An antibody Fv against a SUKH-4 family immunity protein

The surface this antibody covers is a patch of loops and neighbouring strands on a SUKH-4 family immunity protein from Nocardia, where aromatic rings lie among charged side chains. Every structure and every verdict on binding here comes from computation, not experiment.

Target sequence: MNRVPGWVGKFDPDEIREVWDGKIEPVDGGLVGPGVSADTRRFLTEVGLPTVEVYGISFVRDERLSRRLRHDDREYLVVAEEYDPKFVFAIDVRSDSVFKVYRPSSKYTQFCNSDIAAFTFFFGLLNRDVLGSDGEIIGDAIPTVRTALRERDPAALDTDTQWDALLDDLDTQYRY

Starting Fv: VH: EVKLHQSGAELVNPGASVKISCKAPGYIFTNTPMEWVKQRPGHGLEWIGEILIKGGDTNYNEKFKDKATFTADTSSNTAYMQLSSLTSDDSAVYYCAKPNFLYWGQGTTVTVSS VL: DIELTQSPSSMYASLGERVTITCKASQDVKKYLNWFQQKPGKSPKTLIYHADKLKDGVPSRFSGSGSGQDYSLIISSLEFEDMGIYYCLQLSEYTTTFGGGTKLELK

Predicted complex (target, then binder):
Amino acid sequence: MNRVPGWVGKFDPDEIREVWDGKIEPVDGGLVGPGVSADTRRFLTEVGLPTVEVYGISFVRDERLSRRLRHDDREYLVVAEEYDPKFVFAIDVRSDSVFKVYRPSSKYTQFCNSDIAAFTFFFGLLNRDVLGSDGEIIGDAIPTVRTALRERDPAALDTDTQWDALLDDLDTQYRY
Amino acid sequence: EVKLHQSGAELVNPGASVKISCKAPGYIFTNTPMEWVKQRPGHGLEWIGEILIKGGDTNYNEKFKDKATFTADTSSNTAYMQLSSLTSDDSAVYYCAKPNFLYWGQGTTVTVSS
Amino acid sequence: DIELTQSPSSMYASLGERVTITCKASQDVKKYLNWFQQKPGKSPKTLIYHADKLKDGVPSRFSGSGSGQDYSLIISSLEFEDMGIYYCLQLSEYTTTFGGGTKLELK
């Protein structure tokens, strides 16, 4: 029996496509290896991942989606890389949550979002509303992004999460 | 401009240990690795490894894992490298760099006396 | 380990000349490659990161290009202050490696 993905009631695919201005495309299901939840696989193959870089983050859209990163008893699907590719954003395949991970060591693992839909949506909001077309920080938009996170993915704003740290950093750059 | 400030030159005896510091000022790039590099004539540049100052995670070049030990002090944003059981092969200039090798320290010369 | 082979190992060039230095990696480094300059007795100074991005404060006569295994550093018009040794480095995997360097001397 088919079930509705957990993210569908929280994030409309068309809303996600809109925040990316259409710069998000489904990935080929053949690129995504086994062991990924049905909810995550459906998101990747029906909504996909961004086709543009955001804030030094590049999304993985090729055969690397068949690879897994293992730390202790956790298994991750890497979906994005920073300029230093030892830092990645990855889906924990058991929980569907997205973490920022330091690949060489399991000690550094930072919660980012509750699922891939939240992850792509909020980086879309960051790209659209906070990061200006010329690299300028639009600081007046930061509180709106925090409010949206609090309402739609509140775990993302817990202490020392990726969004907690990132929004504080951007707010500091804007003010000084 | 970001400036990485390293501790001063060291003249040490064979068999001793030395500890080099590298301080990264300000709030910039706090969650990125501090890199350590060895340079001496005839051997080029060699990556020793890296440490995340927050949390203390390390990633060593296998060649140096028994020679170098990284530690950090999060409150002062300072990384340390200890070199142990020094020999003449350890005489070199040691650099720190952060992030992604964008900024380099001024270098610390270690001379192991014969 | 990923080996980086720089060419040439040394060269002479005149003021105003276009200079090209190459770095060949033993495998695809996915543009995770930096170029830096080191003058005698001085610390390294990064010029280019991520293959083709100019670091802030570096003169625009410097540029980088390449992908996969083949990368180049270009100085469009050589100036007196550009003497020194140029290195590439890669950070595409868990370990970082360096090229052997290219010594640039004025005629």

Binder residues are marked HC for the heavy chain or LC for the light chain and numbered sequentially along each, without an antibody numbering scheme. Unmarked residues belong to the target. Each design mutates the current lead, initially the starting Fv, and is compared with it.

HC L52M, in CDR-H2, comes out behind in the prediction. HC Leu52 rests against Phe87, Tyr102 and Tyr108, whereas the methionine design has no reliable pose. A compact, branched side chain may fit these rings better than a long, flexible one.

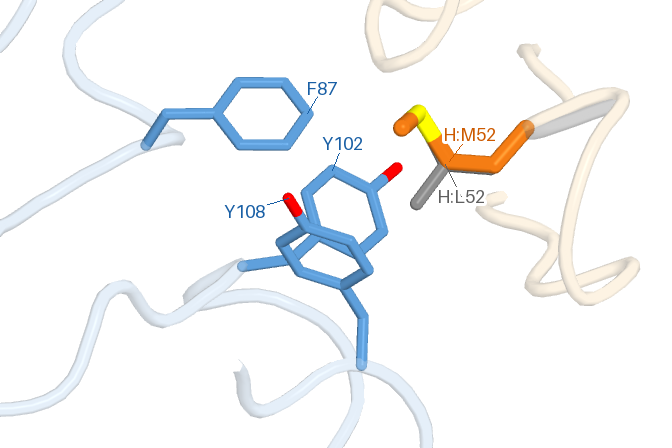
HC L52M, overlaid on the earlier pose, with Phe87, Tyr102 and Tyr108; the old side chain is gray, the new one orange and the target blue. Dashes in these pictures mark polar contacts in a single prediction; only those that persist from model to model count as bonds in the text.

HC L52Y is a far poorer predicted binder. The model cannot place this design with confidence, but a tyrosine may be too bulky for the space leucine fills among the three rings.

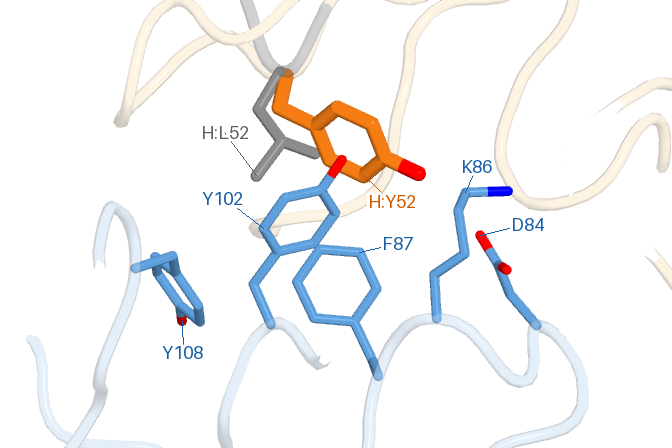
HC L52Y with Asp84, Lys86, Phe87, Tyr102 and Tyr108.

With HC E50S, also in CDR-H2, the design falls far behind in the prediction. HC Glu50 forms a salt bridge with Lys86 and a hydrogen bond to Tyr102, despite the like charge of nearby Asp84. The new pose is uncertain, and short, neutral serine probably replaces neither interaction.

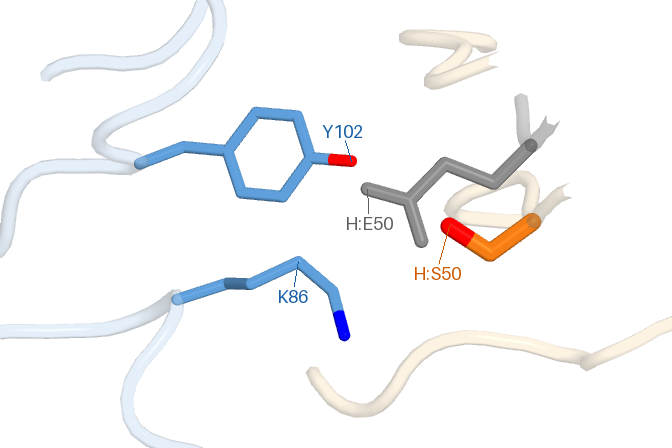
HC E50S with Lys86 and Tyr102.

LC K53D, in CDR-L2, makes a poorer predicted binder. LC Lys53 lies against Tyr83, and no dependable pose emerges without it. Aspartate offers less hydrocarbon to the ring and brings negative charge toward an acidic region, either of which could matter.

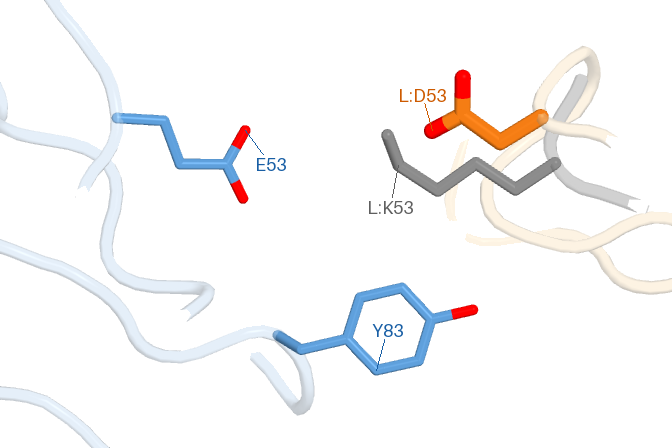
LC K53D with Glu53 and Tyr83.

HC E50I comes out behind in the prediction. Isoleucine could supply packing, but it can neither pair with Lys86 nor hydrogen bond to Tyr102 as glutamate does. Its actual placement remains unresolved.

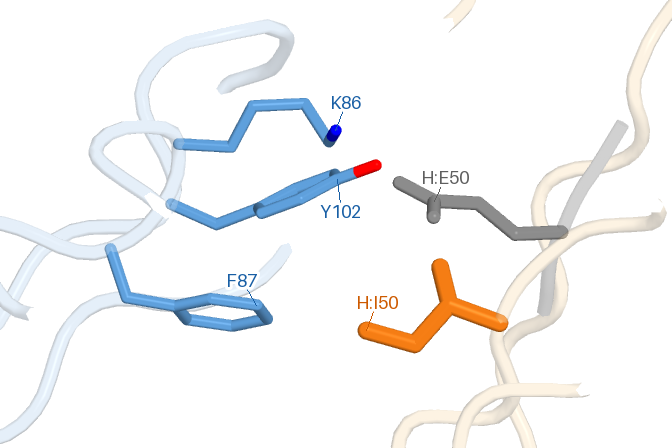
HC E50I with Lys86, Phe87 and Tyr102.

The CDR-L3 mutation LC S92L also gives a poorer predicted binder. LC Ser92 only grazes Pro85, and the leucine design lacks a trustworthy pose, so the contacts do not explain the loss.

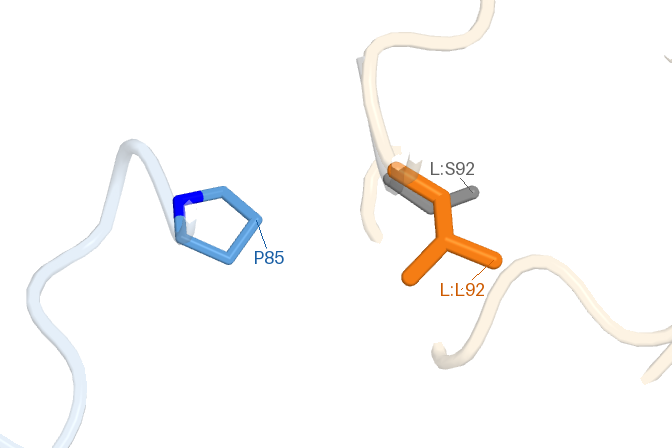
LC S92L, overlaid on the earlier pose, with Pro85.

HC L52F lands far behind in the prediction. Leucine's fit against Phe87, Tyr102 and Tyr108 gives way to an uncertain pose. Phenylalanine lacks tyrosine's hydroxyl yet fares similarly, suggesting that the ring itself is the difficulty.

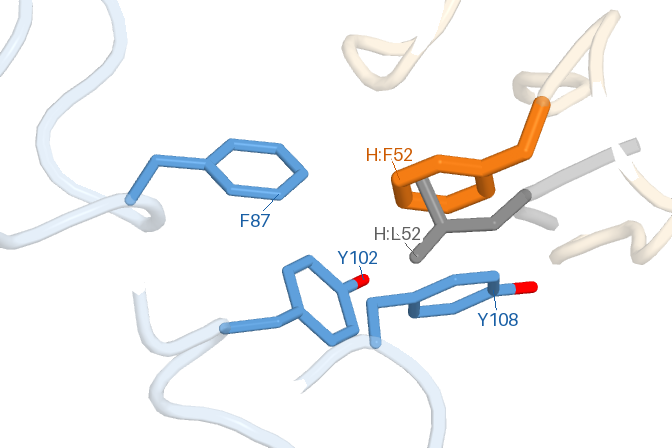
HC L52F with Phe87, Tyr102 and Tyr108.

HC N100M, in CDR-H3, comes out ahead in the prediction. HC Asn100 packs against Asp84, and methionine keeps that contact while also reaching Tyr83. A longer nonpolar side chain against the aromatic ring plausibly explains the gain. This design becomes the current lead.

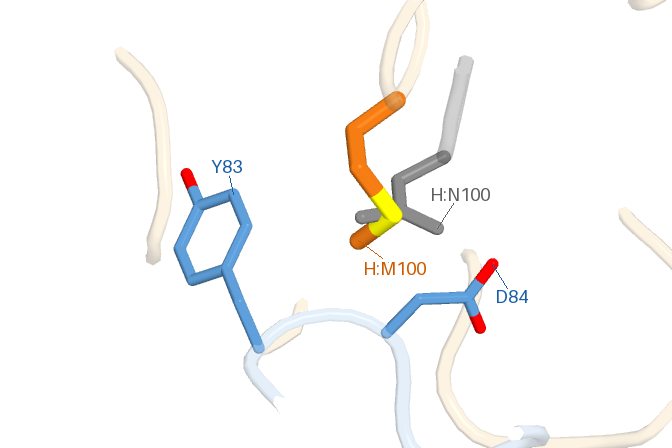
HC N100M with Tyr83 and Asp84.

HC T58M, in CDR-H2, leaves predicted binding about level. Threonine and methionine both just brush Tyr102, so the extra length finds no new partner, and the mutation is not kept.

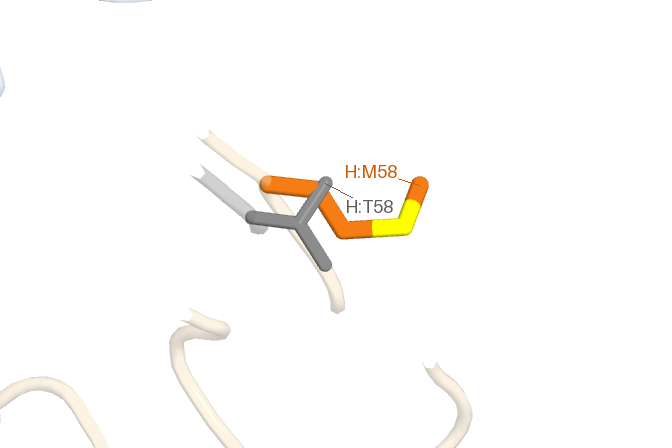
HC T58M, with no target residue close enough to draw.

HC E50Q yields a far poorer predicted binder, with no well-defined pose. Glutamine has nearly the shape of glutamate and can still hydrogen bond, but it cannot form the salt bridge to Lys86. All three substitutions here remove the charge and lose ground, which points to the carboxylate as the important feature.

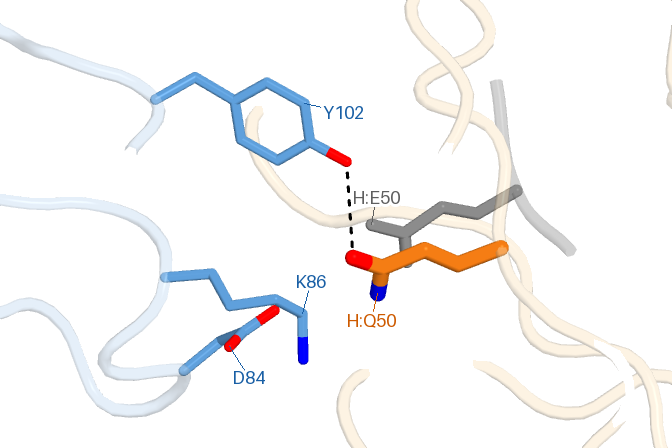
HC E50Q with Asp84, Lys86 and Tyr102.

HC M100L comes out roughly even in the prediction. Leucine contacts Tyr83 and Asp84 just as methionine does, suggesting that this site favors nonpolar bulk without demanding one shape. The current lead keeps methionine.

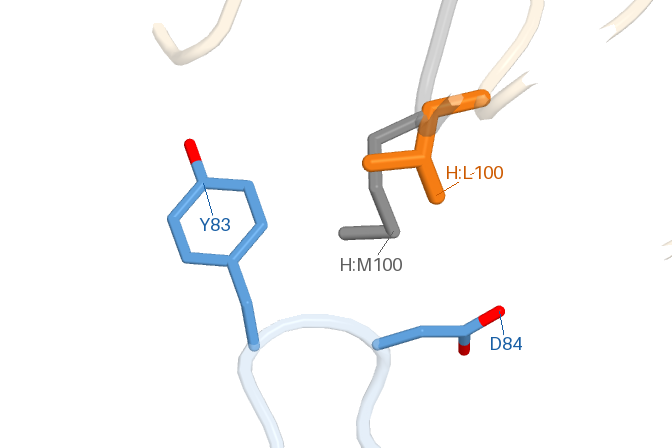
HC M100L with Tyr83 and Asp84.

In CDR-H1, HC P33M puts the design far behind in the prediction. HC Pro33 sits against Phe87, and methionine touches both Phe87 and Tyr102. However, HC Leu52 loses Tyr102, HC Asp57 loses its hydrogen bond to Ser105, and HC Asn59 leaves Pro104. The larger side chain seems to gain its contact by displacing CDR-H2.

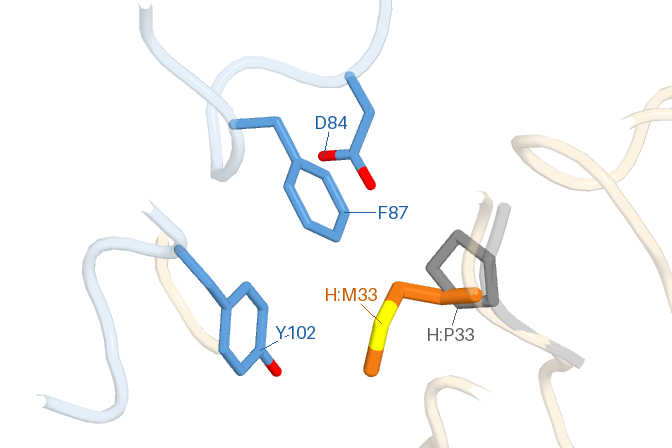
HC P33M with Asp84, Phe87 and Tyr102.

LC V29I, in CDR-L1, is neither a better nor a poorer predicted binder. Neither side chain touches the target consistently, and a contact between HC Asn59 and Tyr102 disappears at little apparent cost. The current lead is unchanged.

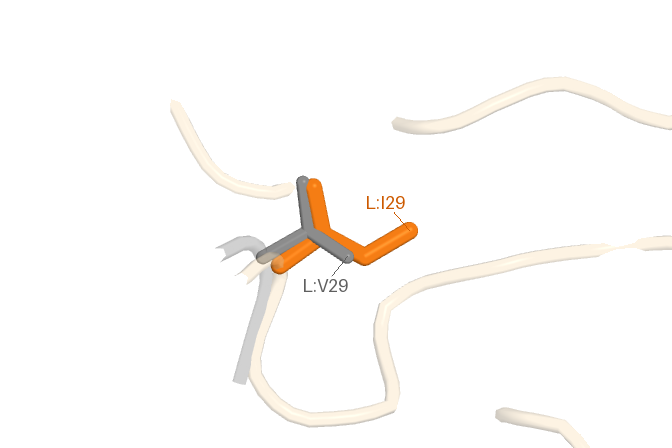
LC V29I, with no target residue close enough to draw.

HC L52D comes out far behind in the prediction and cannot be placed reliably. Aspartate is branched like leucine but shorter, and would put a charge among Phe87, Tyr102 and Tyr108. Together, the substitutions here suggest that the site selects for both shape and nonpolar character.

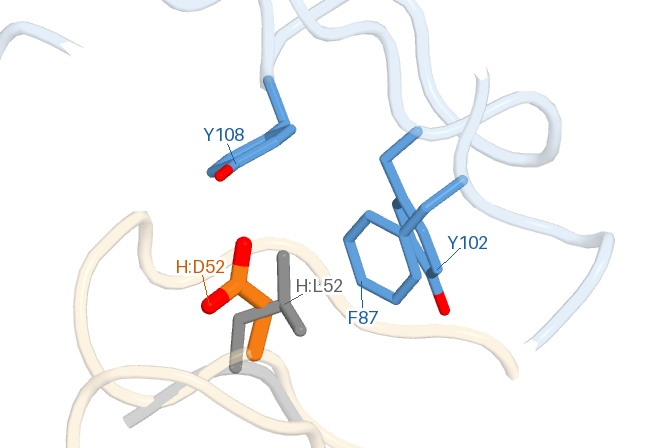
HC L52D, overlaid on the earlier pose, with Phe87, Tyr102 and Tyr108.

HC F29R, in CDR-H1, is a far better predicted binder. HC Phe29 has no stable contact with the target, whereas arginine forms salt bridges with Asp160, Asp164 and Asp168. It also packs along the helix at Asp164, Ala165 and Asp168, hydrogen bonds to the backbone of Asp164, and uses its own backbone to bond to Asp169. Nearby, HC Ile28 gains packing on Tyr174, and the HC Thr30 backbone and HC Asn31 gain hydrogen bonds to Asp169 and Tyr108, respectively, although HC Asn59 loses Tyr102. A long, positive side chain suits this cluster of carboxylates and probably anchors the loop. The design becomes the current lead, retaining HC Met100.

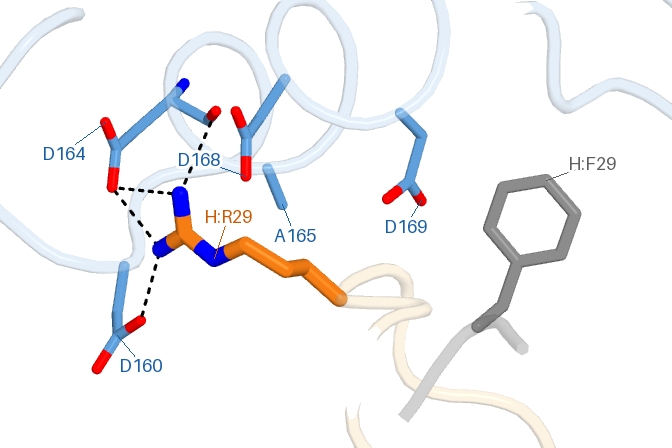
HC F29R, with the old binder overlaid on the new pose, beside Asp160, Asp164, Ala165, Asp168 and Asp169.

Changing that position again with HC R29M gives a poorer predicted binder. Methionine packs against Tyr55 and Asp169, and the three salt bridges are gone. HC Tyr27 gains Tyr176, HC Asn31 bonds to Gln110 and HC Lys54 meets Asp160, but HC Ile28 loses Tyr174, while HC Met100 and HC Leu102 lose Tyr176. Length without charge appears insufficient, and arginine stays.

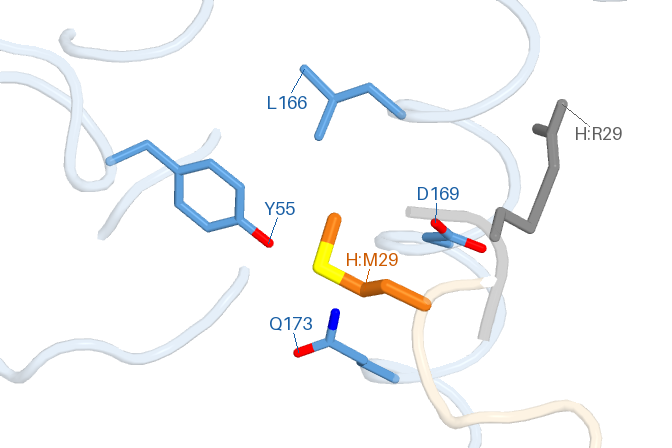
HC R29M, with the old binder overlaid on the new pose, beside Tyr55, Leu166, Asp169 and Gln173.

LC T96E, in CDR-L3, comes out ahead in the prediction. LC Thr96 makes no lasting target contact, while glutamate reaches Lys86 and gives it a second salt bridge alongside that of HC Glu50. This apparently outweighs both the nearby negative charge of Asp84 and the loss of the hydrogen bond from HC Asn31 to Tyr108. The mutation is kept.

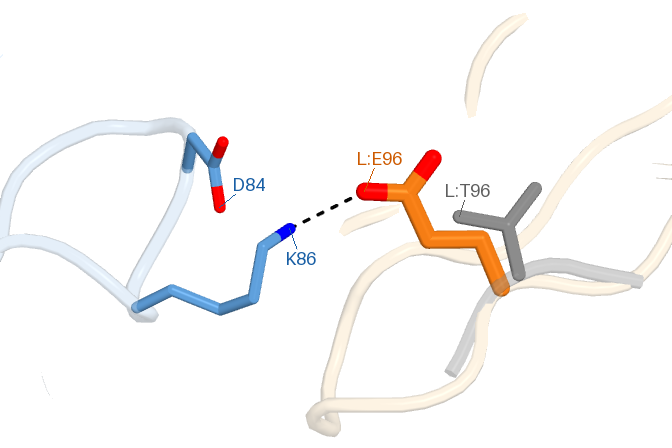
LC T96E with Asp84 and Lys86.

The best design overall combines HC N100M, HC F29R and LC T96E. It is a far better predicted binder than the starting Fv, and its interface is modelled with confidence.

Final Fv: VH: EVKLHQSGAELVNPGASVKISCKAPGYIRTNTPMEWVKQRPGHGLEWIGEILIKGGDTNYNEKFKDKATFTADTSSNTAYMQLSSLTSDDSAVYYCAKPMFLYWGQGTTVTVSS VL: DIELTQSPSSMYASLGERVTITCKASQDVKKYLNWFQQKPGKSPKTLIYHADKLKDGVPSRFSGSGSGQDYSLIISSLEFEDMGIYYCLQLSEYTETFGGGTKLELK

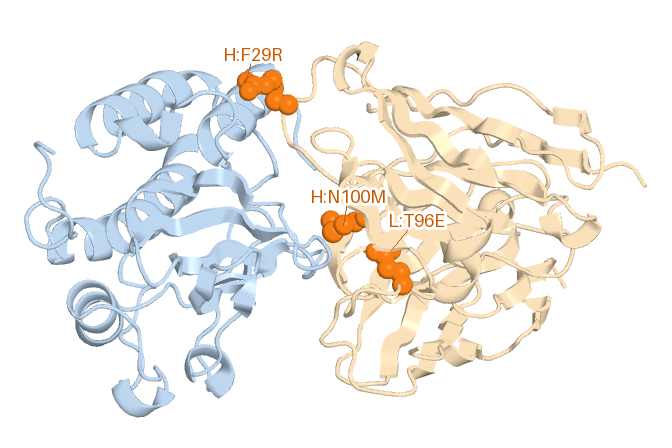
The final complex, with the target pale blue, the binder pale orange and the side chains that differ from the start as orange spheres.

The predictions favor complementary charges at two sites on this target. The cluster of Asp160, Asp164 and Asp168 calls for a long, positive side chain, supplied by HC Arg29. Lys86 calls for carboxylates, supplied by HC Glu50 and LC Glu96, even with Asp84 close by.

Around the aromatic residues, the predictions favor closely fitted packing. HC Leu52 suits Phe87, Tyr102 and Tyr108, with compact HC Pro33 beside it. Tyr83 accepts methionine or leucine at HC position 100 and is also covered by LC Tyr32, Tyr49, His50 and Lys53. The changes to avoid, by these predictions, are removing the charge at HC 29 or 50, placing a ring, a longer chain or an acid at HC 52, enlarging HC 33 or LC 92, and putting aspartate at LC 53.